How does a binder hold on to a surface where greasy side chains and charged ones lie side by side? That is the problem posed by this site on bL21, a protein of the large ribosomal subunit from the Terrabacteria group. Its strands offer backbone hydrogen bonds and hydrophobic patches flanked by lysines, while a neighbouring loop carries several acids. Covering the hydrophobic parts tends to pay, but any polar group that loses its water along the way needs a new partner.

Here is the target: MYAIIATGGKQYKVSEGDVIKVEKLGVEAGSAYTFDQVLVVGGEETKVGDPVVAGATVEASVVEDGKDKKVIVYKYKRKTGYHKKQGHRQPYTKVKIEKINA

And here is the starting binder, a nanobody: EVQLVESGGGLVQPGGSLRLSCAASRFTSSFEINYWVRQAPGKGLEWVSEINKKGDTTKYPDSVKGRFTISRDNAKNTLYLQMNSLRPEDTAVYYCAAKKYLDRYDSHEVAFYRGQGTLVTVSS

Predicted complex (target, then binder):
């Protein structure tokens, strides 16, 4: 069984036991967190939301906050005052998917 | 950007047949049109059919099993639903839906798409 959740302007395909990085949630490590924007629950039968599956949630635990690997952002600028490439580390929250409630 | 367009809906008598199509606005190997869902007036969404990327595994709820057949043409990036032995209870707006796997740092990230829908009315 899997779910597709929406958080932080992005969507993720998750299964119980997965450890994933999502957009920063603003909660302490060790906290429980519940994703309530569940777009799809897949299994023997599939539930598809409009836009969310009513009553579906994904329970998670917060493992840590951090920053991911450097992302190079290329911007068009005048030659003065700007480099052709710019490093940018992306903040994230690492979560463990504990339970999919459908 | 990808858009899904359903077609083939209309008015049909009970016992009749219709064939729905769903086309994507552009072809991509990371894009997978997988589902038909429907919404009857005043009701929530009901999953109607699912097909895998290869097209060799199909799933149906009991309410339509034996009457509806999902298929896909990967060369045309098109999804089909053949609906036979239609009943008044099949009256709904029918939507196709798709997943696109995003090429980013986190391989779990997806994008989910749903079309605008096509109305099927089954009435004598």
């Amino acid at each position: 069984m899997y779910a597709i959740i929406a958080t932080g302007g992005k969507q993720y395909k998750v299964s119980e036991g997965d450890v994933i990085k999502v957009e920063k949630l603003g909660v302490e490590a060790g906290s429980a967190y519940t994703f309530d924007q569940v777009l799809v629950v897949g299994g023997e039968e599939t539930k598809v939301g409009d836009p969310v599956v009513a009553g579906a949630t994904v329970e998670a635990s917060v493992v840590e906050d951090g920053k991911d690997k450097k992302v190079i952002v290329y911007k068009y600028k005048r030659k003065t005052g700007y480099h052709k490439k710019q490093g940018h580390r992306q903040p994230y929250t690492k979560v463990k998917i504990e339970k999919i409630n459908a | 950007e990808v858009q899904l367009v359903e077609s083939g809906g209309g008015l049909v008598q009970p016992g009749g047949s219709l064939r729905l199509s769903c086309a994507a606005s552009r072809f991509t190997s990371s894009f997978e049109i997988n589902y038909w869902v429907r919404q009857a007036p005043g009701k929530g969404l009901e999953w109607v059919s699912e097909i895998n990327k290869k097209g060799d595994t199909t799933k149906y709820p009991d309410s339509v099993k034996g009457r509806f057949t999902i298929s896909r043409d990967n060369a045309k990036n098109t999804l089909y639903l053949q609906m036979n032995s239609l009943r008044p209870e099949d009256t709904a707006v029918y939507y196709c839906a798709a997943k696109k796997y995003l090429d980013r740092y986190d391989s779990h990230e997806v994008a989910f798409y749903r079309g605008q829908g096509t109305l099927v009315t089954v009435s004598s």

We number each chain sequentially, without an antibody numbering scheme. Every structure and every verdict here comes from computation, and none from a measured affinity.

In the starting model, the binder's CDR3 runs along a target strand, with H108, V110 and F112 hydrogen-bonding through their backbones to the target's K13 and Q11. The binder's framework, helped by CDR1 and CDR2, meets the target loop from G43 to D50. Each round makes one replacement in the best design so far, which we call the reference, and is judged against it.

We begin with V110→G in the binder's CDR3: predicted binding is far below the reference. Valine rests against the target's I4, Q11 and Y12 while its backbone pairs with that of Q11. With glycine, the binder can no longer be placed reliably. Removing the side chain probably costs both the hydrophobic contact and the stiffness that keeps this stretch extended.

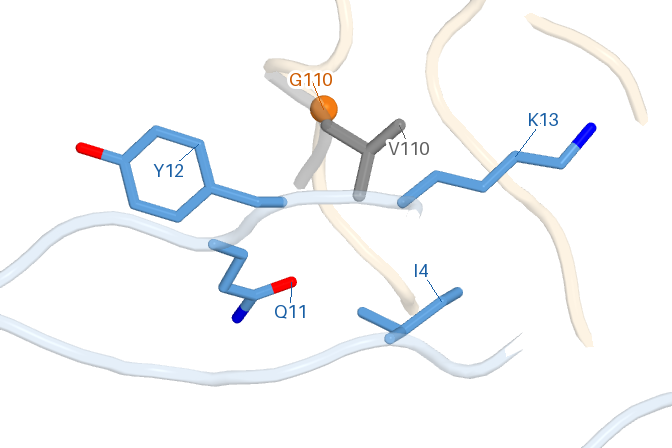
V110→G, with the old side chain in gray, the new residue in orange, and the target's I4, Q11, Y12 and K13 in blue. Here and below, any dashes link polar atoms that lie close in one sampled model; the text follows the consensus of the predictions, so the two can differ.

E50→K, in CDR2, leaves the binder's modelled hold looser than that of the reference. Lysine hydrogen-bonds to the target's T46, just as glutamate does. Elsewhere, though, the binder's K59 loses its bond to the backbone of target G43, and the binder's H108 trades a bond to the target's K13 backbone for one to D18. Reversing the charge may unsettle K59, so we keep glutamate.

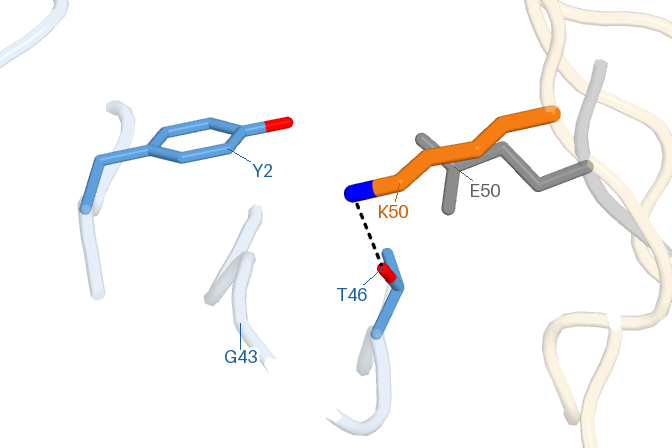
E50→K with the target's Y2, G43 and T46.

The Y105→D variant, in CDR3, is predicted to keep about the same affinity. Tyrosine only grazes the target's V71, and aspartate finds no lasting partner. There seems to be little here to lose, and the reference stands.

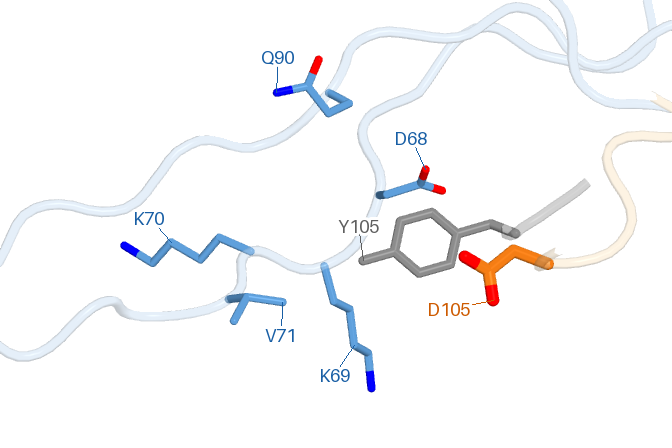
Y105→D near the target's D68, K69, K70, V71 and Q90.

If we make H108→N, also in CDR3, affinity is expected to stay roughly put. Histidine pairs backbone to backbone with the target's K13, also bonds to that backbone through its side chain, and leans on D18 and I20. Asparagine preserves the bonds to K13, still touches I20, and hydrogen-bonds to D18. An amide can apparently do the ring's polar job, but with no clear gain, histidine stays.

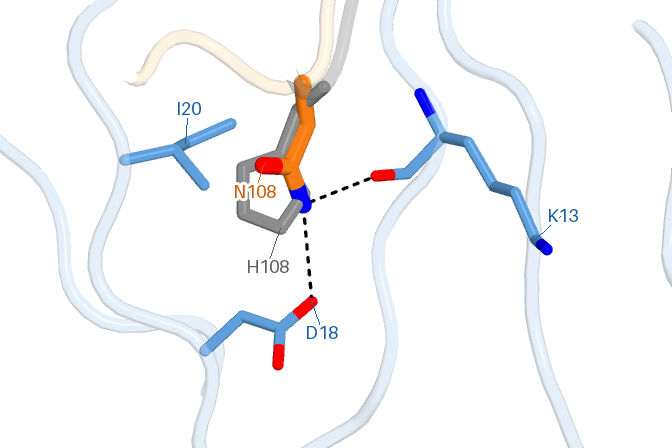
H108→N beside the target's K13, D18 and I20.

With V110→H in place, the binder falls far short of the reference in the prediction. Valine's fit against the target's I4, Q11 and Y12 gives way to a complex too uncertain to read. A larger, more polar ring is plausibly a poor match for a spot that suits a compact hydrocarbon.

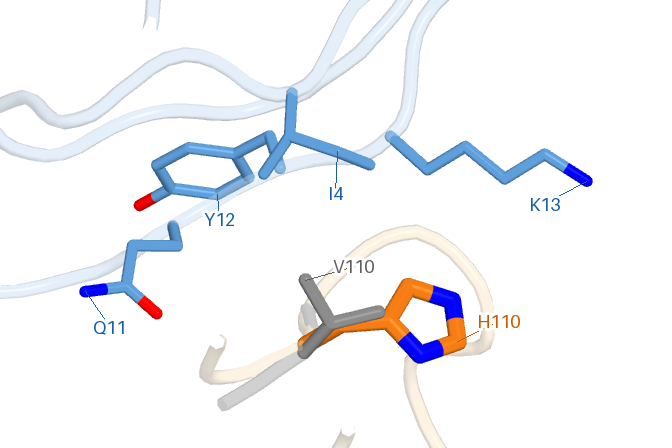
V110→H among the target's I4, Q11, Y12 and K13.

Next, D106→K in CDR3: computed binding is about level with the reference. Aspartate merely brushes the target's Y12, I20 and K21, and lysine makes no persistent contact, although the binder's L45 picks up the target's V48. Tolerance of a charge reversal suggests that this side chain mostly sees water. We do not carry the replacement forward.

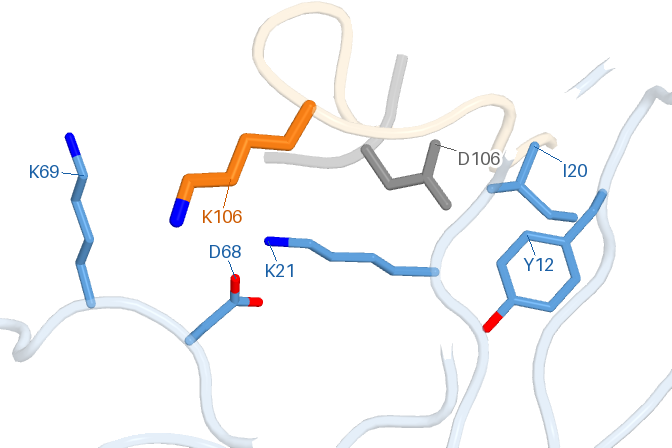
D106→K with the target's Y12, I20, K21, D68 and K69.

V110→T leaves the predicted grip far looser. Threonine has nearly the shape of valine, with a hydroxyl in place of a methyl, yet no dependable binding arrangement emerges. Both residues favor extended backbones, so the likely trouble is polarity: a hydroxyl pressed against the target's I4 and Y12 would give up water for little in return.

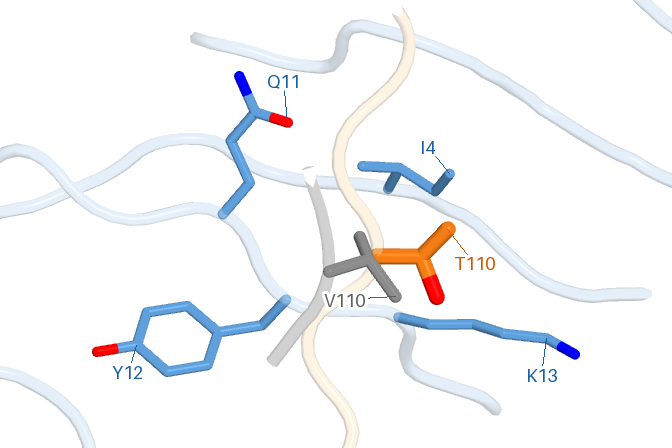
V110→T, laid onto the earlier design's pose, with the target's I4, Q11, Y12 and K13.

The Y105→M variant roughly retains its modelled affinity. Tyrosine's faint touch on the target's V71 disappears, and methionine settles on nothing. Neither an acid nor a flexible hydrophobic chain makes much difference here, and we stay with tyrosine.

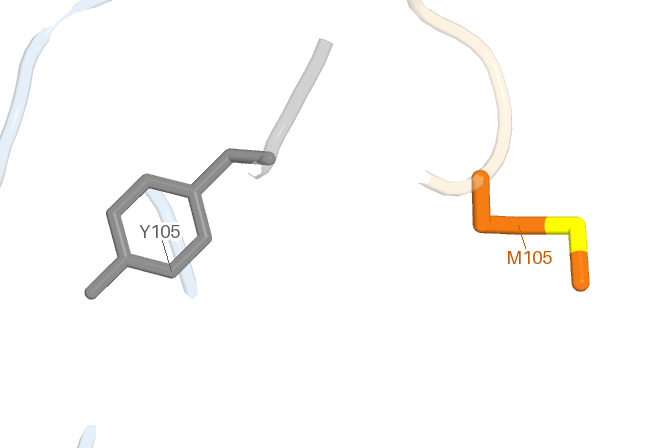
Y105→M, with the old binder laid onto the new pose and no target residue close enough to draw.

In the event of E50→Y on the binder, affinity is expected to drop sharply. Glutamate hydrogen-bonds to the target's T46, whereas the tyrosine variant has no trustworthy placement. Tyrosine can form hydrogen bonds too, but its hydroxyl sits at the end of a rigid ring that may be too bulky for this space.

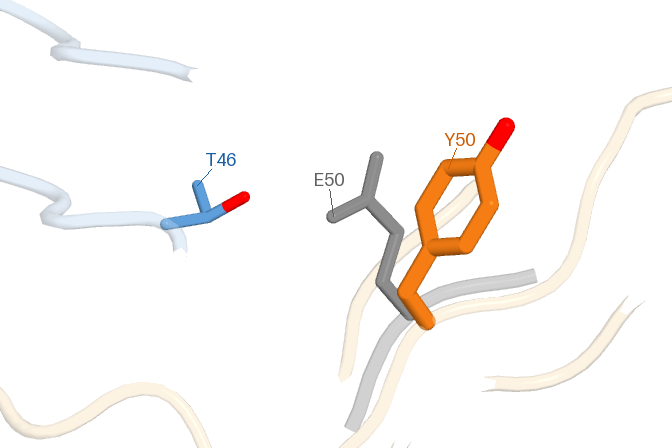
E50→Y, laid onto the earlier design's pose, beside the target's T46.

With E50→L in place, the binder is predicted to underperform the reference by a wide margin, and its position is again uncertain. Leucine is modest in size, but its side chain cannot bond to the target's T46. Taken together, these replacements suggest a need for a slender chain with a polar tip, which lysine partly meets and glutamate meets better.

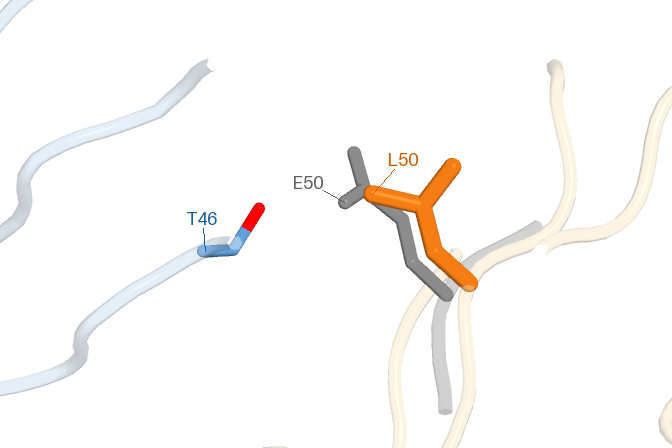
E50→L beside the target's T46.

Now E109→Y in CDR3: predicted binding is far above the reference. Glutamate lies against the target's K10 and Y12. Tyrosine keeps only K10, while the binder's neighbouring V110 adds contact with the target's K13. Those contacts hardly explain so large a gain. One possibility is that the ring covers the hydrocarbon stem of K10 without the cost of partly burying a carboxylate, which forms no salt bridge there in the model. This variant becomes the reference.

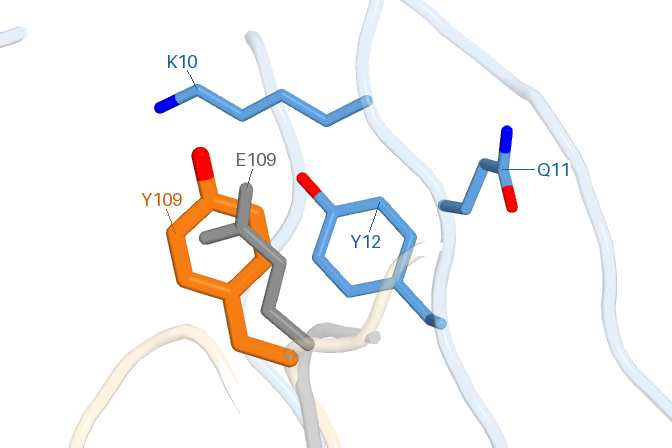
E109→Y with the target's K10, Q11 and Y12.

Y109→W leaves the computed hold far weaker than that of our new reference. Where tyrosine rests on the target's K10, tryptophan yields no convincing complex. Being aromatic is evidently not enough; the larger ring system may not fit, or the hydroxyl may matter. Tyrosine stays.

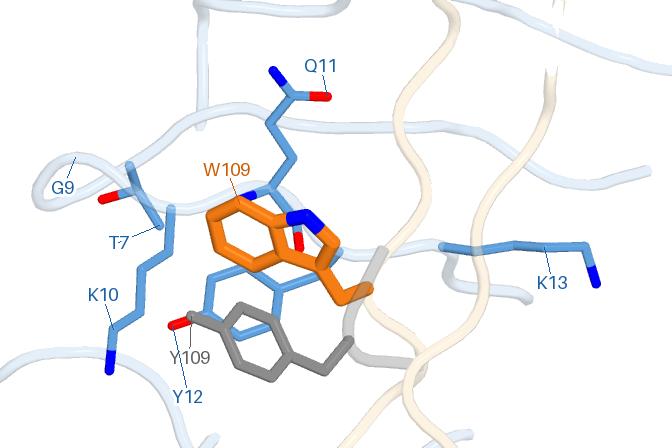
Y109→W, laid onto the earlier design's pose, with the target's T7 and G9 through K13.

The F112→V variant, in CDR3, loses a great deal of predicted affinity. Phenylalanine reaches the target's V40 and V48. Valine keeps the backbone hydrogen bond to target Q11 but touches I4 instead, the binder shifts, and its Y35 loses a hydrogen bond to the target's Y2. The ring probably anchors the binder across a gap that valine is too short to span.

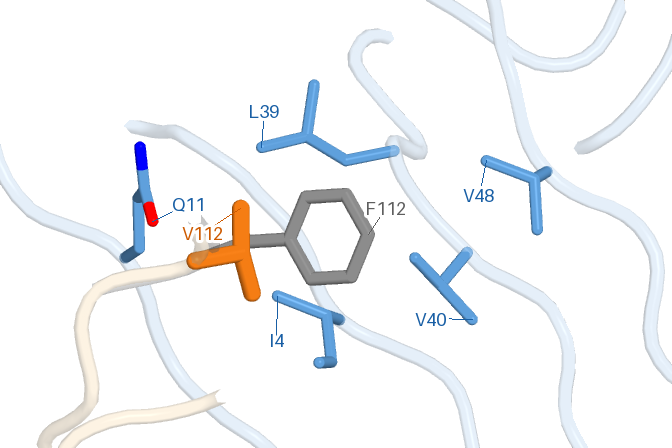
F112→V with the target's I4, Q11, L39, V40 and V48.

If we make S107→P in CDR3, affinity is expected to rise. Serine scarcely reaches the target's K13, and proline has no steady contact at all, so the contacts do not explain the result. Proline restricts the backbone and may hold the loop nearer its bound shape. It joins Y109 in the reference.

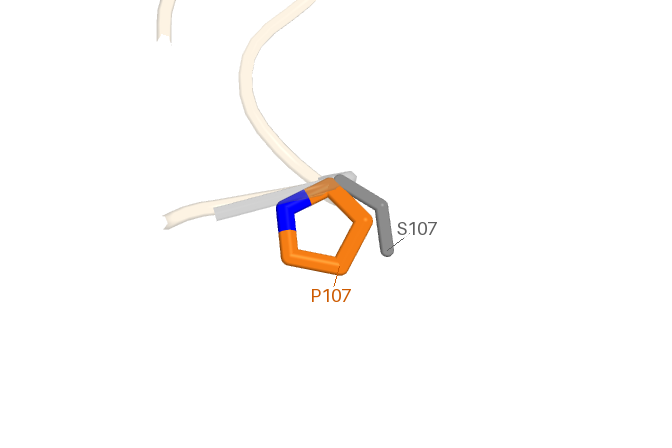
S107→P, with no target residue close enough to draw.

With K99→W in CDR3, the binder is predicted to outperform that reference. Both side chains touch the target's I4 and K13. Nearby contacts, which vary somewhat from one reference to the next, rearrange: the binder's V110 regains target I4, its F112 leaves I4, and its E50 loses a hydrogen bond to target Y2. Tryptophan plausibly gives I4 a broader nonpolar face while removing a positive charge from beside K13. We carry it forward.

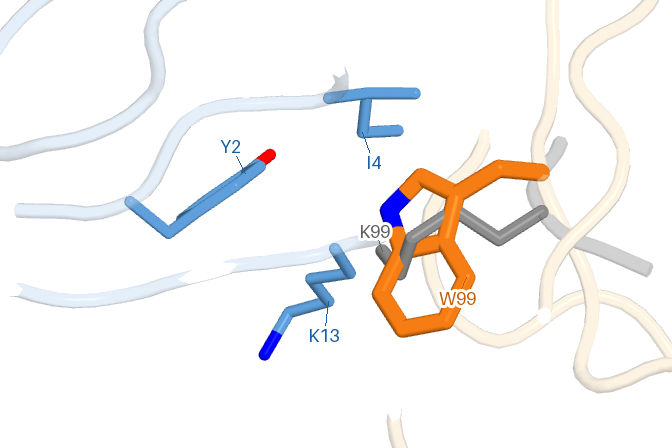
K99→W with the target's Y2, I4 and K13.

Then H108→M on the binder: modelled binding is down against the reference. Methionine keeps the backbone pairing with the target's K13 and the contacts with D18 and I20, but lacks histidine's side-chain bond to the K13 backbone. The binder's L45 also slips off the target's D50. Since asparagine keeps that hydrogen bond and holds level, its loss is the likelier cause, and histidine remains.

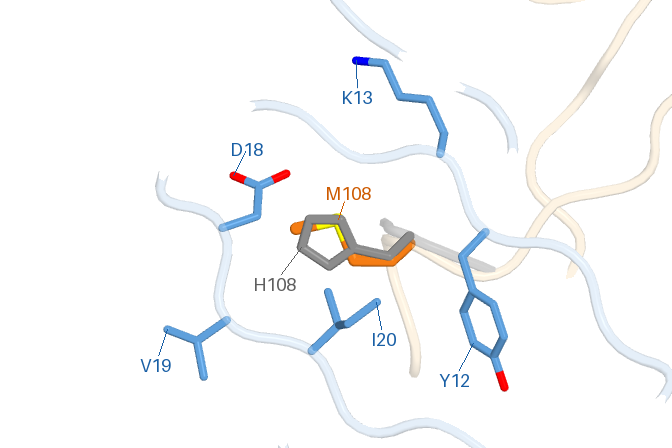
H108→M with the target's Y12, K13, D18, V19 and I20.

V110→Q leaves the predicted hold far looser than that of the reference. Glutamine keeps the backbone bond to the target's Q11 and still touches I4, Y12 and K13, giving up only valine's packing against Q11. Similar contacts can thus hide very different chemistry. As with threonine and histidine, we are probably paying to put a polar group in a nonpolar place.

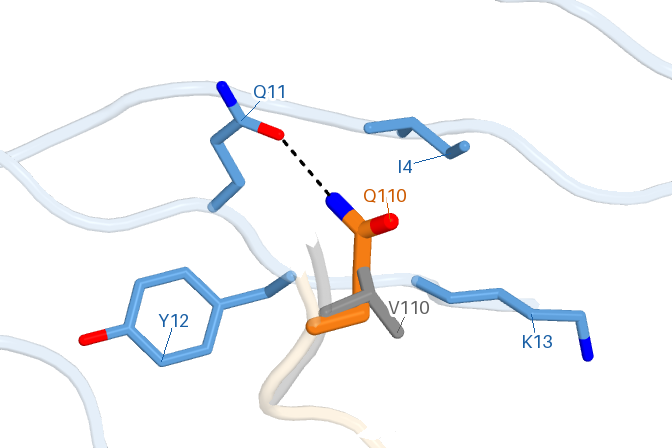
V110→Q among the target's I4, Q11, Y12 and K13.

The best design of the series carries K99→W, S107→P and E109→Y. It is predicted to bind far better than the start, and its interface is modelled with confidence.

Here is its sequence: EVQLVESGGGLVQPGGSLRLSCAASRFTSSFEINYWVRQAPGKGLEWVSEINKKGDTTKYPDSVKGRFTISRDNAKNTLYLQMNSLRPEDTAVYYCAAWKYLDRYDPHYVAFYRGQGTLVTVSS

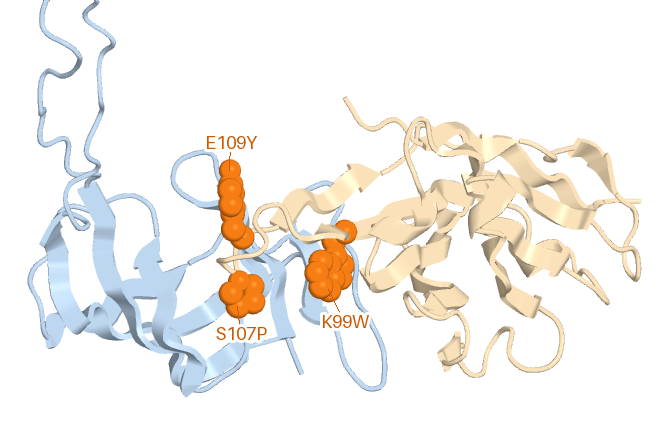
The whole final complex, with the target in pale blue, the binder in pale orange, and the side chains that differ from the start as orange spheres.

So what does this target want? The predictions favor a CDR3 that pairs with the target strand at Q11 and K13 and backs those bonds with well-fitted nonpolar side chains. On the binder, that means a compact valine at 110 and a broad tryptophan at 99 over the target's I4, a tyrosine at 109 along its K10, and a phenylalanine at 112 reaching its V40 and V48. They also favor a hydrogen-bonding side chain at binder position 108, either histidine or asparagine, a proline at 107, and a glutamate at 50 facing the target's T46. The binder's Y35, V37, L45, W47, K59 and R114 complete the modelled grip on the target loop, though no round replaces them.

Binder positions 105 and 106 appear indifferent to the replacements tried. What the predictions advise against is glycine or a polar side chain at 110, shrinking 112 to valine, enlarging 109 to tryptophan, giving up the side-chain hydrogen bond at 108, and putting a positive, aromatic or purely hydrophobic side chain at 50.